The target was a ferredoxin from Marinospirillum.

Target sequence: MALLWVGATKLSAAATQPLLDSLQAGGLAWRESCRNGVCGVCACQLIRGQIDYRGRQPHALDAKERKQGKILPCIAYPASEQLEISSPAHPLNSLPLSSL

Starting minibinder sequence: SAEEIVKEILTEKNNIKKIELFLKIAKLIQEKSPEDEEDEEIKGFLKFYRKRKKYFESVLKNGKAKEEELEDLLDSLSQFMSSIYDKLIAVLNR

Folding the sequences together gives this model.
């Protein structure tokens, strides 16, 4: 069981499921659509910790985005004991793009 | 019918033809969707289309792609379209 931080919110993230499942079980309204890595709606920034896609392909992310730490919670599994990710991606008009 | 069009994409085994069908349908979905579309699954479908449109057009033009990556991408796309089948039909019937 990993510790997952989203801002001040602390959640438990089981290693047996993608981060998106743990975010939703923790009561966070997280944007999602495809749940298989193809659309990128769920995308967020990995601030610290590690993830593992376990053979699934993050099709919505190019090499630059991956190097910059963008992840897809719908297919990303915890791979460290603690993780921190950005707040939900993309309320278009109220936050800087870098915080989404 | 809208059902026949979506089923044709989902059952197509030829990658090039599947891409051709997808681009045609995605353009129609985009045209029939308002700019303030609220459905997250339709928005995700259109986001995928906008991000991958040029890549797919390049594959059609020169026939060059990493086959394993293309097939995995198209399989993931088919799974997504299948999961939102009824929504795609509803949009096409607008």
């Amino acid at each position: 069981m990993a510790l997952l931080w989203v801002g001040a919110t602390k959640l438990s993230a089981a290693a047996t499921q993608p981060l998106l499942d743990s975010l939703q079980a923790g009561g966070l309204a997280w944007r999602e659509s495809c749940r298989n890595g193809v659309c990128g709606v769920c995308a967020c920034q990995l601030i610290r910790g590690q993830i593992d896609y376990r053979g699934r392909q993050p099709h919505a992310l190019d090499a630059k985005e991956r190097k910059q730490g963008k992840i897809l919670p719908c297919i990303a599994y915890p791979a460290s004991e603690q993780l921190e990710i950005s707040s939900p991606a993309h309320p278009l008009n109220s936050l800087p793009l870098s915080s989404l | 019918s809208a059902e026949e069009i979506v089923k044709e994409i989902l059952t197509e085994k030829n990658n090039i033809k599947k891409i051709e069908l997808f681009l045609k349908i995605a353009k129609l979905i985009q045209e029939k969707s308002p700019e303030d579309e609220e459905d997250e699954e339709i928005k995700g479908f259109l986001k995928f289309y906008r991000k991958r449109k040029k890549y797919f057009e390049s594959v059609l033009k020169n026939g060059k792609a990493k086959e394993e990556e293309l097939e995995d991408l198209l399989d993931s796309l088919s799974q997504f379209m299948s999961s939102i089948y009824d929504k795609l039909i509803a949009v096409l019937n607008r």

All structures and outcomes described here were computed rather than measured, with each design judged at its predicted interface.

The first step, Arg52→Leu in the binder's third helix, was predicted to impair binding severely. Arg52 had donated a hydrogen bond to the backbone of target His59, which leucine's hydrocarbon side chain cannot do, and the variant could not be placed reliably on the target. The starting design remained the template, the best design so far and the basis for the next step.

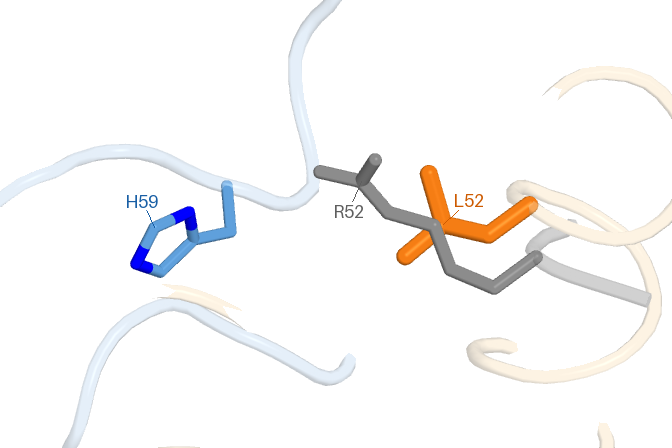
Arg52→Leu beside target His59, with the old side chain in gray, the new one in orange and the target in blue. Here and below, any dashes link polar atoms that lie close in one sampled model; a bond that most other predictions lack is treated as absent in the text.

Leu73→Met, in the fourth helix, was predicted to improve binding. Leucine had rested against target His59, and methionine kept that contact while adding a hydrogen bond through its own backbone. Elsewhere, binder Arg52 gained a hydrogen bond to the backbone of target Leu61, and binder Ser76 lost its packing against target Val38. The flexible, unbranched methionine may have let the His59 loop settle more favorably. This variant became the template.

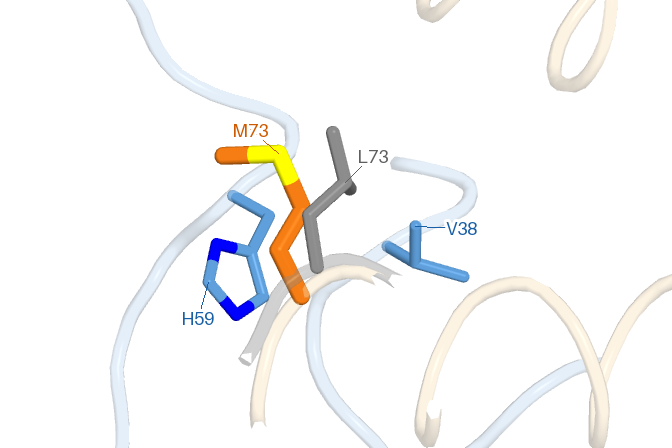
Leu73→Met with target Val38 and His59.

Glu68→Asp left the ranking essentially unchanged. Neither residue at this fourth-helix position made a lasting contact with the target, so shortening the side chain while keeping its charge probably mattered little. Glu68 was retained.

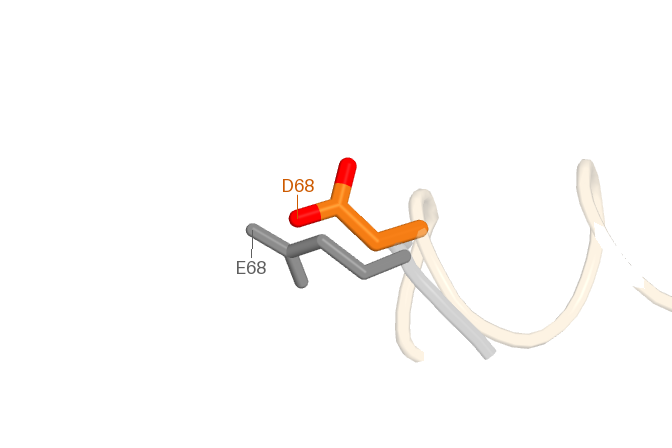
Glu68→Asp, with no target residue near enough to be drawn.

With Phe80→Tyr, the design was predicted to bind far worse. Phe80, in the fourth helix, had lain against target Cys34, Val38 and Cys39, and the variant had no dependable binding mode. Since tyrosine adds only a hydroxyl group, this largely nonpolar patch apparently lacked either the room or a polar partner for it. The substitution was discarded.

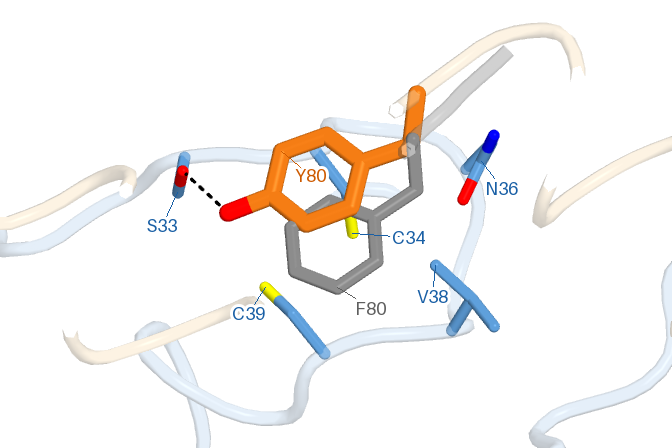
Phe80→Tyr among target Ser33, Cys34, Asn36, Val38 and Cys39.

Leu77→Asp/Phe80→Lys also ranked far below the template and was dropped. Binder Leu77 had shared target Val38 with Phe80, and replacing both with charged residues left no reliable model of the complex. Burying charges against a nonpolar surface costs them their hydration, a plausible explanation, although the effects of the two substitutions could not be separated.

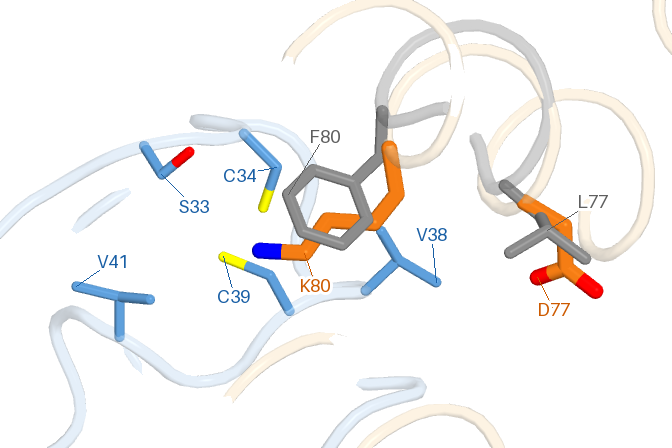
Leu77→Asp/Phe80→Lys laid onto the earlier design's pose, with target Ser33, Cys34, Val38, Cys39 and Val41.

Arg52→Val was predicted to impair binding greatly. In this template, arginine hydrogen-bonded to the backbone of both His59 and Leu61 on the target. Valine is short and has no side-chain donor, and the binder's placement became uncertain, as it had with leucine. Arg52 stayed.

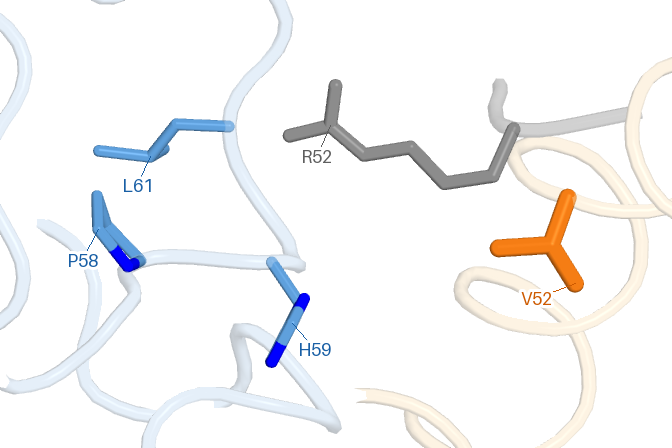
Arg52→Val near target Pro58, His59 and Leu61.

The substitution Phe48→Tyr, in the third helix, ranked much lower than the template. Phe48 had packed against target Val38, whereas the tyrosine variant gave no trustworthy arrangement of the two chains. As at position 80, an added hydroxyl seemed to suit this nonpolar region poorly, and phenylalanine was kept.

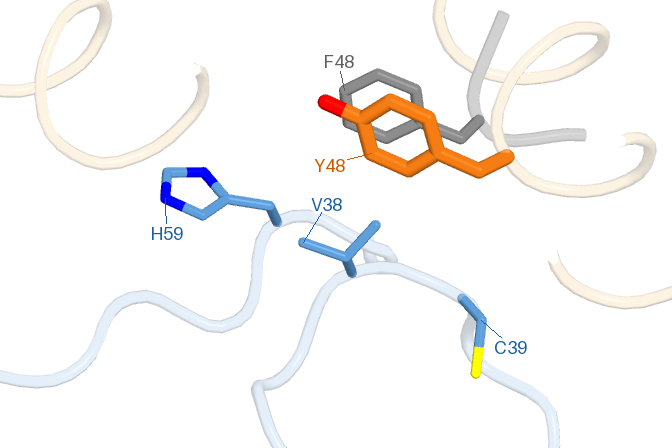
Phe48→Tyr with target Val38, Cys39 and His59.

Ser76→Arg/Leu77→Ile, in the fourth helix, was predicted to bind worse. Arginine preserved serine's backbone hydrogen bond and packing with target Asn36 and also reached Val38, but isoleucine only grazed Val38, where leucine had packed. The third helix changed partners too. Binder Lys47 gained contact with target Cys39 and Gly40, and Lys51 a salt bridge to target Asp62, while binder Glu40 lost its packing and salt bridge with target Arg31, and Glu41 its hydrogen bond to target Ser33. The losses apparently outweighed the gains, and neither substitution was carried forward.

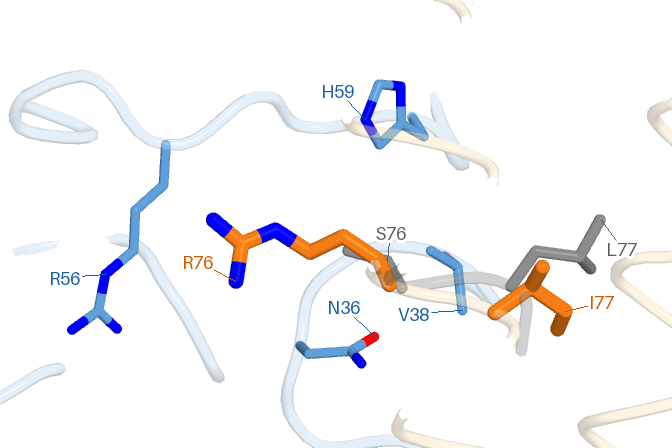
Ser76→Arg/Leu77→Ile with target Asn36, Val38, Arg56 and His59.

The pair Glu69→Tyr/Ser76→Asn ranked higher. Glu69, in the fourth helix, had scarcely reached target Gln57 and His59, whereas tyrosine's broad ring packed against both. Asn76 kept serine's contacts with target Asn36 and added a side-chain hydrogen bond to that residue's backbone, a role well suited to an amide. Either substitution or both could have produced the gain, and both entered the template.

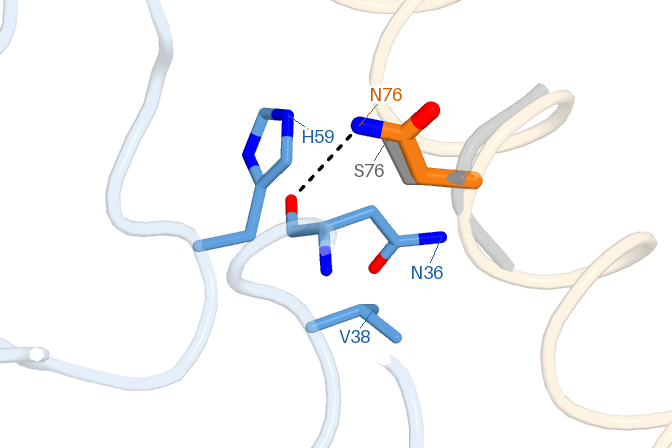
Ser76→Asn with target Asn36, Val38 and His59.

A predicted improvement in binding followed Ser83→Gln, farther along the same helix. Serine had made no persistent contact, but glutamine hydrogen-bonded to both the backbone and the side chain of target Ser33. Its extra length presumably carried a polar group across a gap that serine could not span. Gln83 was adopted.

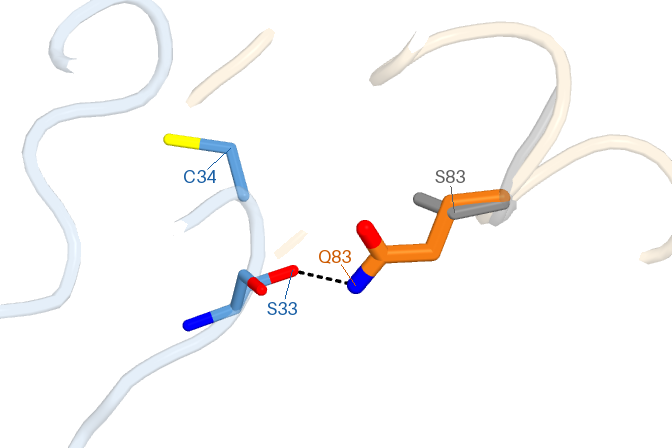
Ser83→Gln with target Ser33 and Cys34.

Glu41→Asn/Asp72→Leu was predicted to bind much worse. Binder Glu41, in the third helix, had packed against and hydrogen-bonded to target Ser33, while Asp72, in the fourth, had hydrogen-bonded to target His59. Asparagine shortened one side chain and leucine removed the polarity of the other, and the complex could no longer be modelled with confidence. Which change mattered more was unresolved, and the template was unchanged.

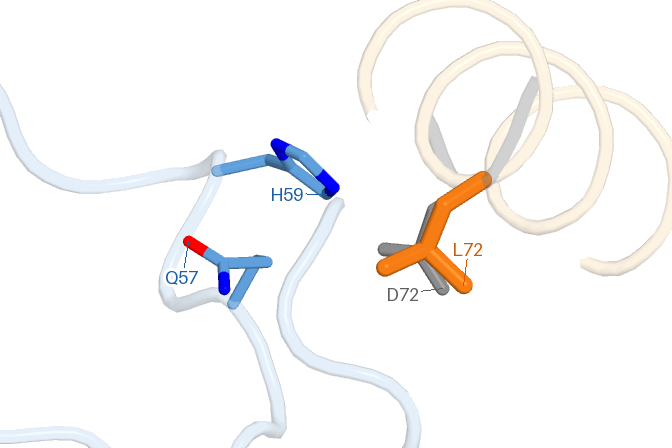
Asp72→Leu laid onto the earlier design's pose, with target Gln57 and His59.

Arg52→Leu, now applied to the updated template, ranked far lower. This time the complex could be modelled, and leucine merely brushed target His59, giving up arginine's packing there and its hydrogen bonds to the His59 and Leu61 backbone. Binder Lys51 traded its hydrogen bond to the backbone of target Ala60 for simple packing, and Leu77 lost its packing on target Val38. A new hydrogen bond from binder Tyr69 to His59 evidently did not compensate, so arginine remained.

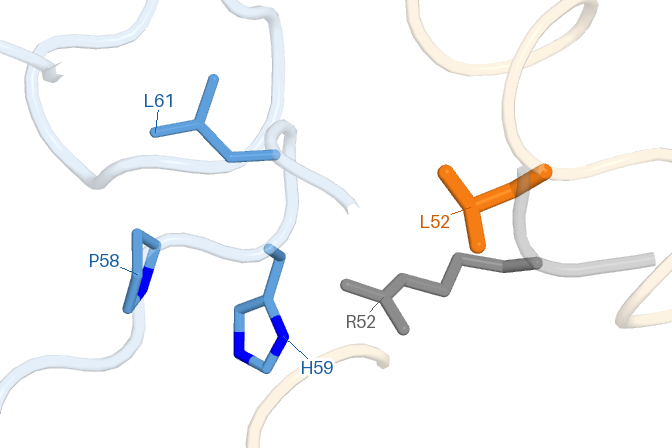
Arg52→Leu with target Pro58, His59 and Leu61.

Leu77→Val was predicted to impair binding sharply and was not kept. The shorter side chain made only marginal contact with target Val38. Binder Lys51 gained a salt bridge to target Asp62 but lost its hydrogen bond to the Ala60 backbone, and Arg52 ceased to pack on target His59. Taken with the earlier isoleucine variant, this suggested that side chains branched close to the backbone could not reproduce leucine's fit against Val38.

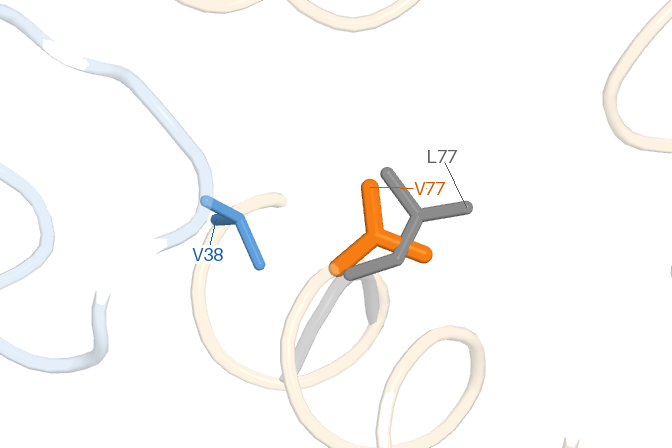
Leu77→Val opposite target Val38.

Gly44→Ala/Asp75→Asn was predicted to bind better. Gly44, in the third helix, had hardly met target Cys39, and alanine's methyl group now packed against it; alanine also generally stabilizes helices relative to glycine. Position 75, in the fourth helix, had no steady partner before or after losing its charge. Binder Gln79 gained a hydrogen bond to target Asn36, while Arg52 lost its packing on His59. The alanine contact offered the most direct explanation, but it was not tested alone. Both substitutions joined the template.

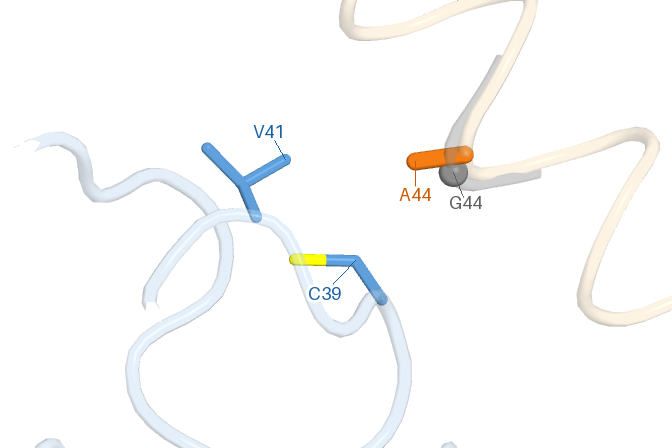
Gly44→Ala with target Cys39 and Val41.

Arg52→Lys/Val59→Ile ranked about level with the template and was not adopted. Lysine maintained the hydrogen bond to the backbone of target His59, though not that to Leu61. The binder's own position 59, in the third helix, made no sustained contact as valine or isoleucine. Set against the leucine and valine results at position 52, this suggested that a long, positively charged donor mattered more there than arginine specifically.

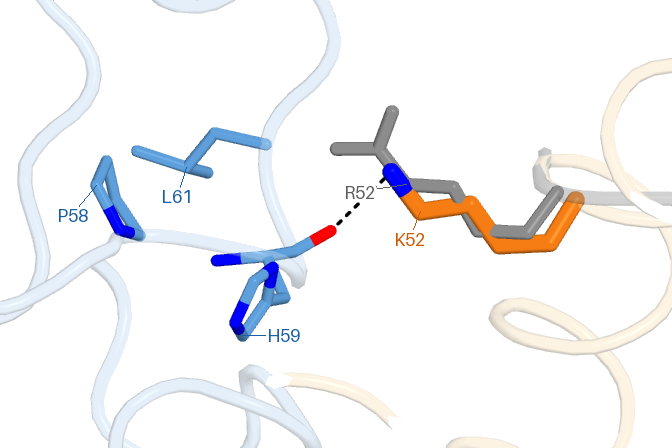
Arg52→Lys with target Pro58, His59 and Leu61.

For Glu41→His/Ala44→Phe, the prediction was far worse binding. Histidine retained the hydrogen bond to target Ser33 but not glutamate's packing. Phenylalanine extended beyond target Cys39 to Gly40, Val41 and Leu95, yet binder Gln83 lost its hydrogen bonds to Ser33. The bulky ring may have shifted the binder away from that residue, although histidine could also have been responsible. Neither substitution was kept.

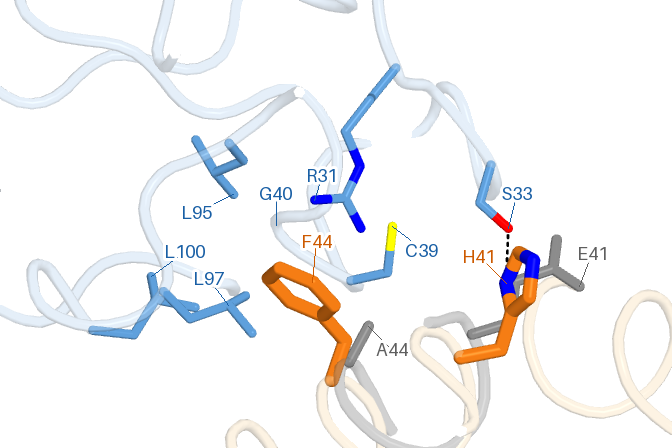
Glu41→His/Ala44→Phe with target Arg31, Ser33, Cys39, Gly40, Leu95, Leu97 and Leu100.

The best design overall therefore carried Gly44→Ala/Glu69→Tyr/Leu73→Met/Asp75→Asn/Ser76→Asn/Ser83→Gln. It ranked far higher than the starting design, and its interface was predicted with confidence.

Final sequence: SAEEIVKEILTEKNNIKKIELFLKIAKLIQEKSPEDEEDEEIKAFLKFYRKRKKYFESVLKNGKAKEEYLEDMLNNLSQFMSQIYDKLIAVLNR

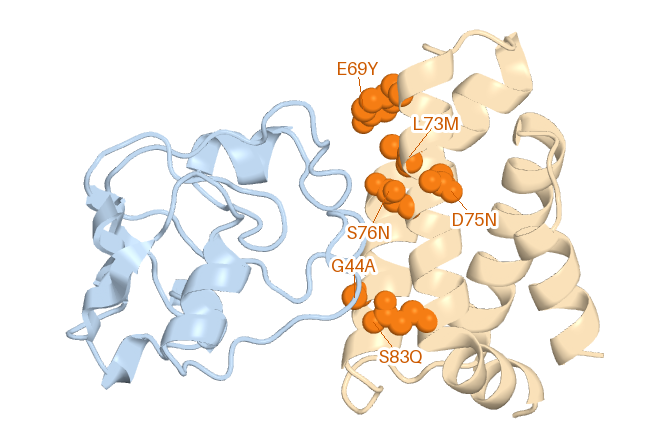
The final complex, with the target in pale blue, the binder in pale orange and side chains differing from the start as orange spheres.

The predictions favored a binder whose third and fourth helices met the target's loops with a nonpolar center and polar edges. At the center, target Cys34, Val38 and Cys39 were best served by binder Phe48, Leu77 and Phe80, with a small alanine at position 44. Around target His59, the preferred arrangement was a long, positively charged donor at position 52, with Met73 and Tyr69 for packing and Asp72 for hydrogen bonding, while Lys51 engaged the target's Ala60 backbone and Glu65. On the other side, the amides of binder Asn76, Gln79 and Gln83 hydrogen-bonded to target Asn36 and Ser33, and binder Glu40 and Glu41 held target Arg31 and Ser33.

The predictions argued against nonpolar residues at position 52, tyrosine at 48 or 80, and a shorter, branched side chain at 77. Less certainly, because these came from paired substitutions, they also disfavored charges at 77 and 80, bulk at 44, and replacing Glu41 or Asp72. Added contacts did not ensure a higher rank when established ones were lost along the way.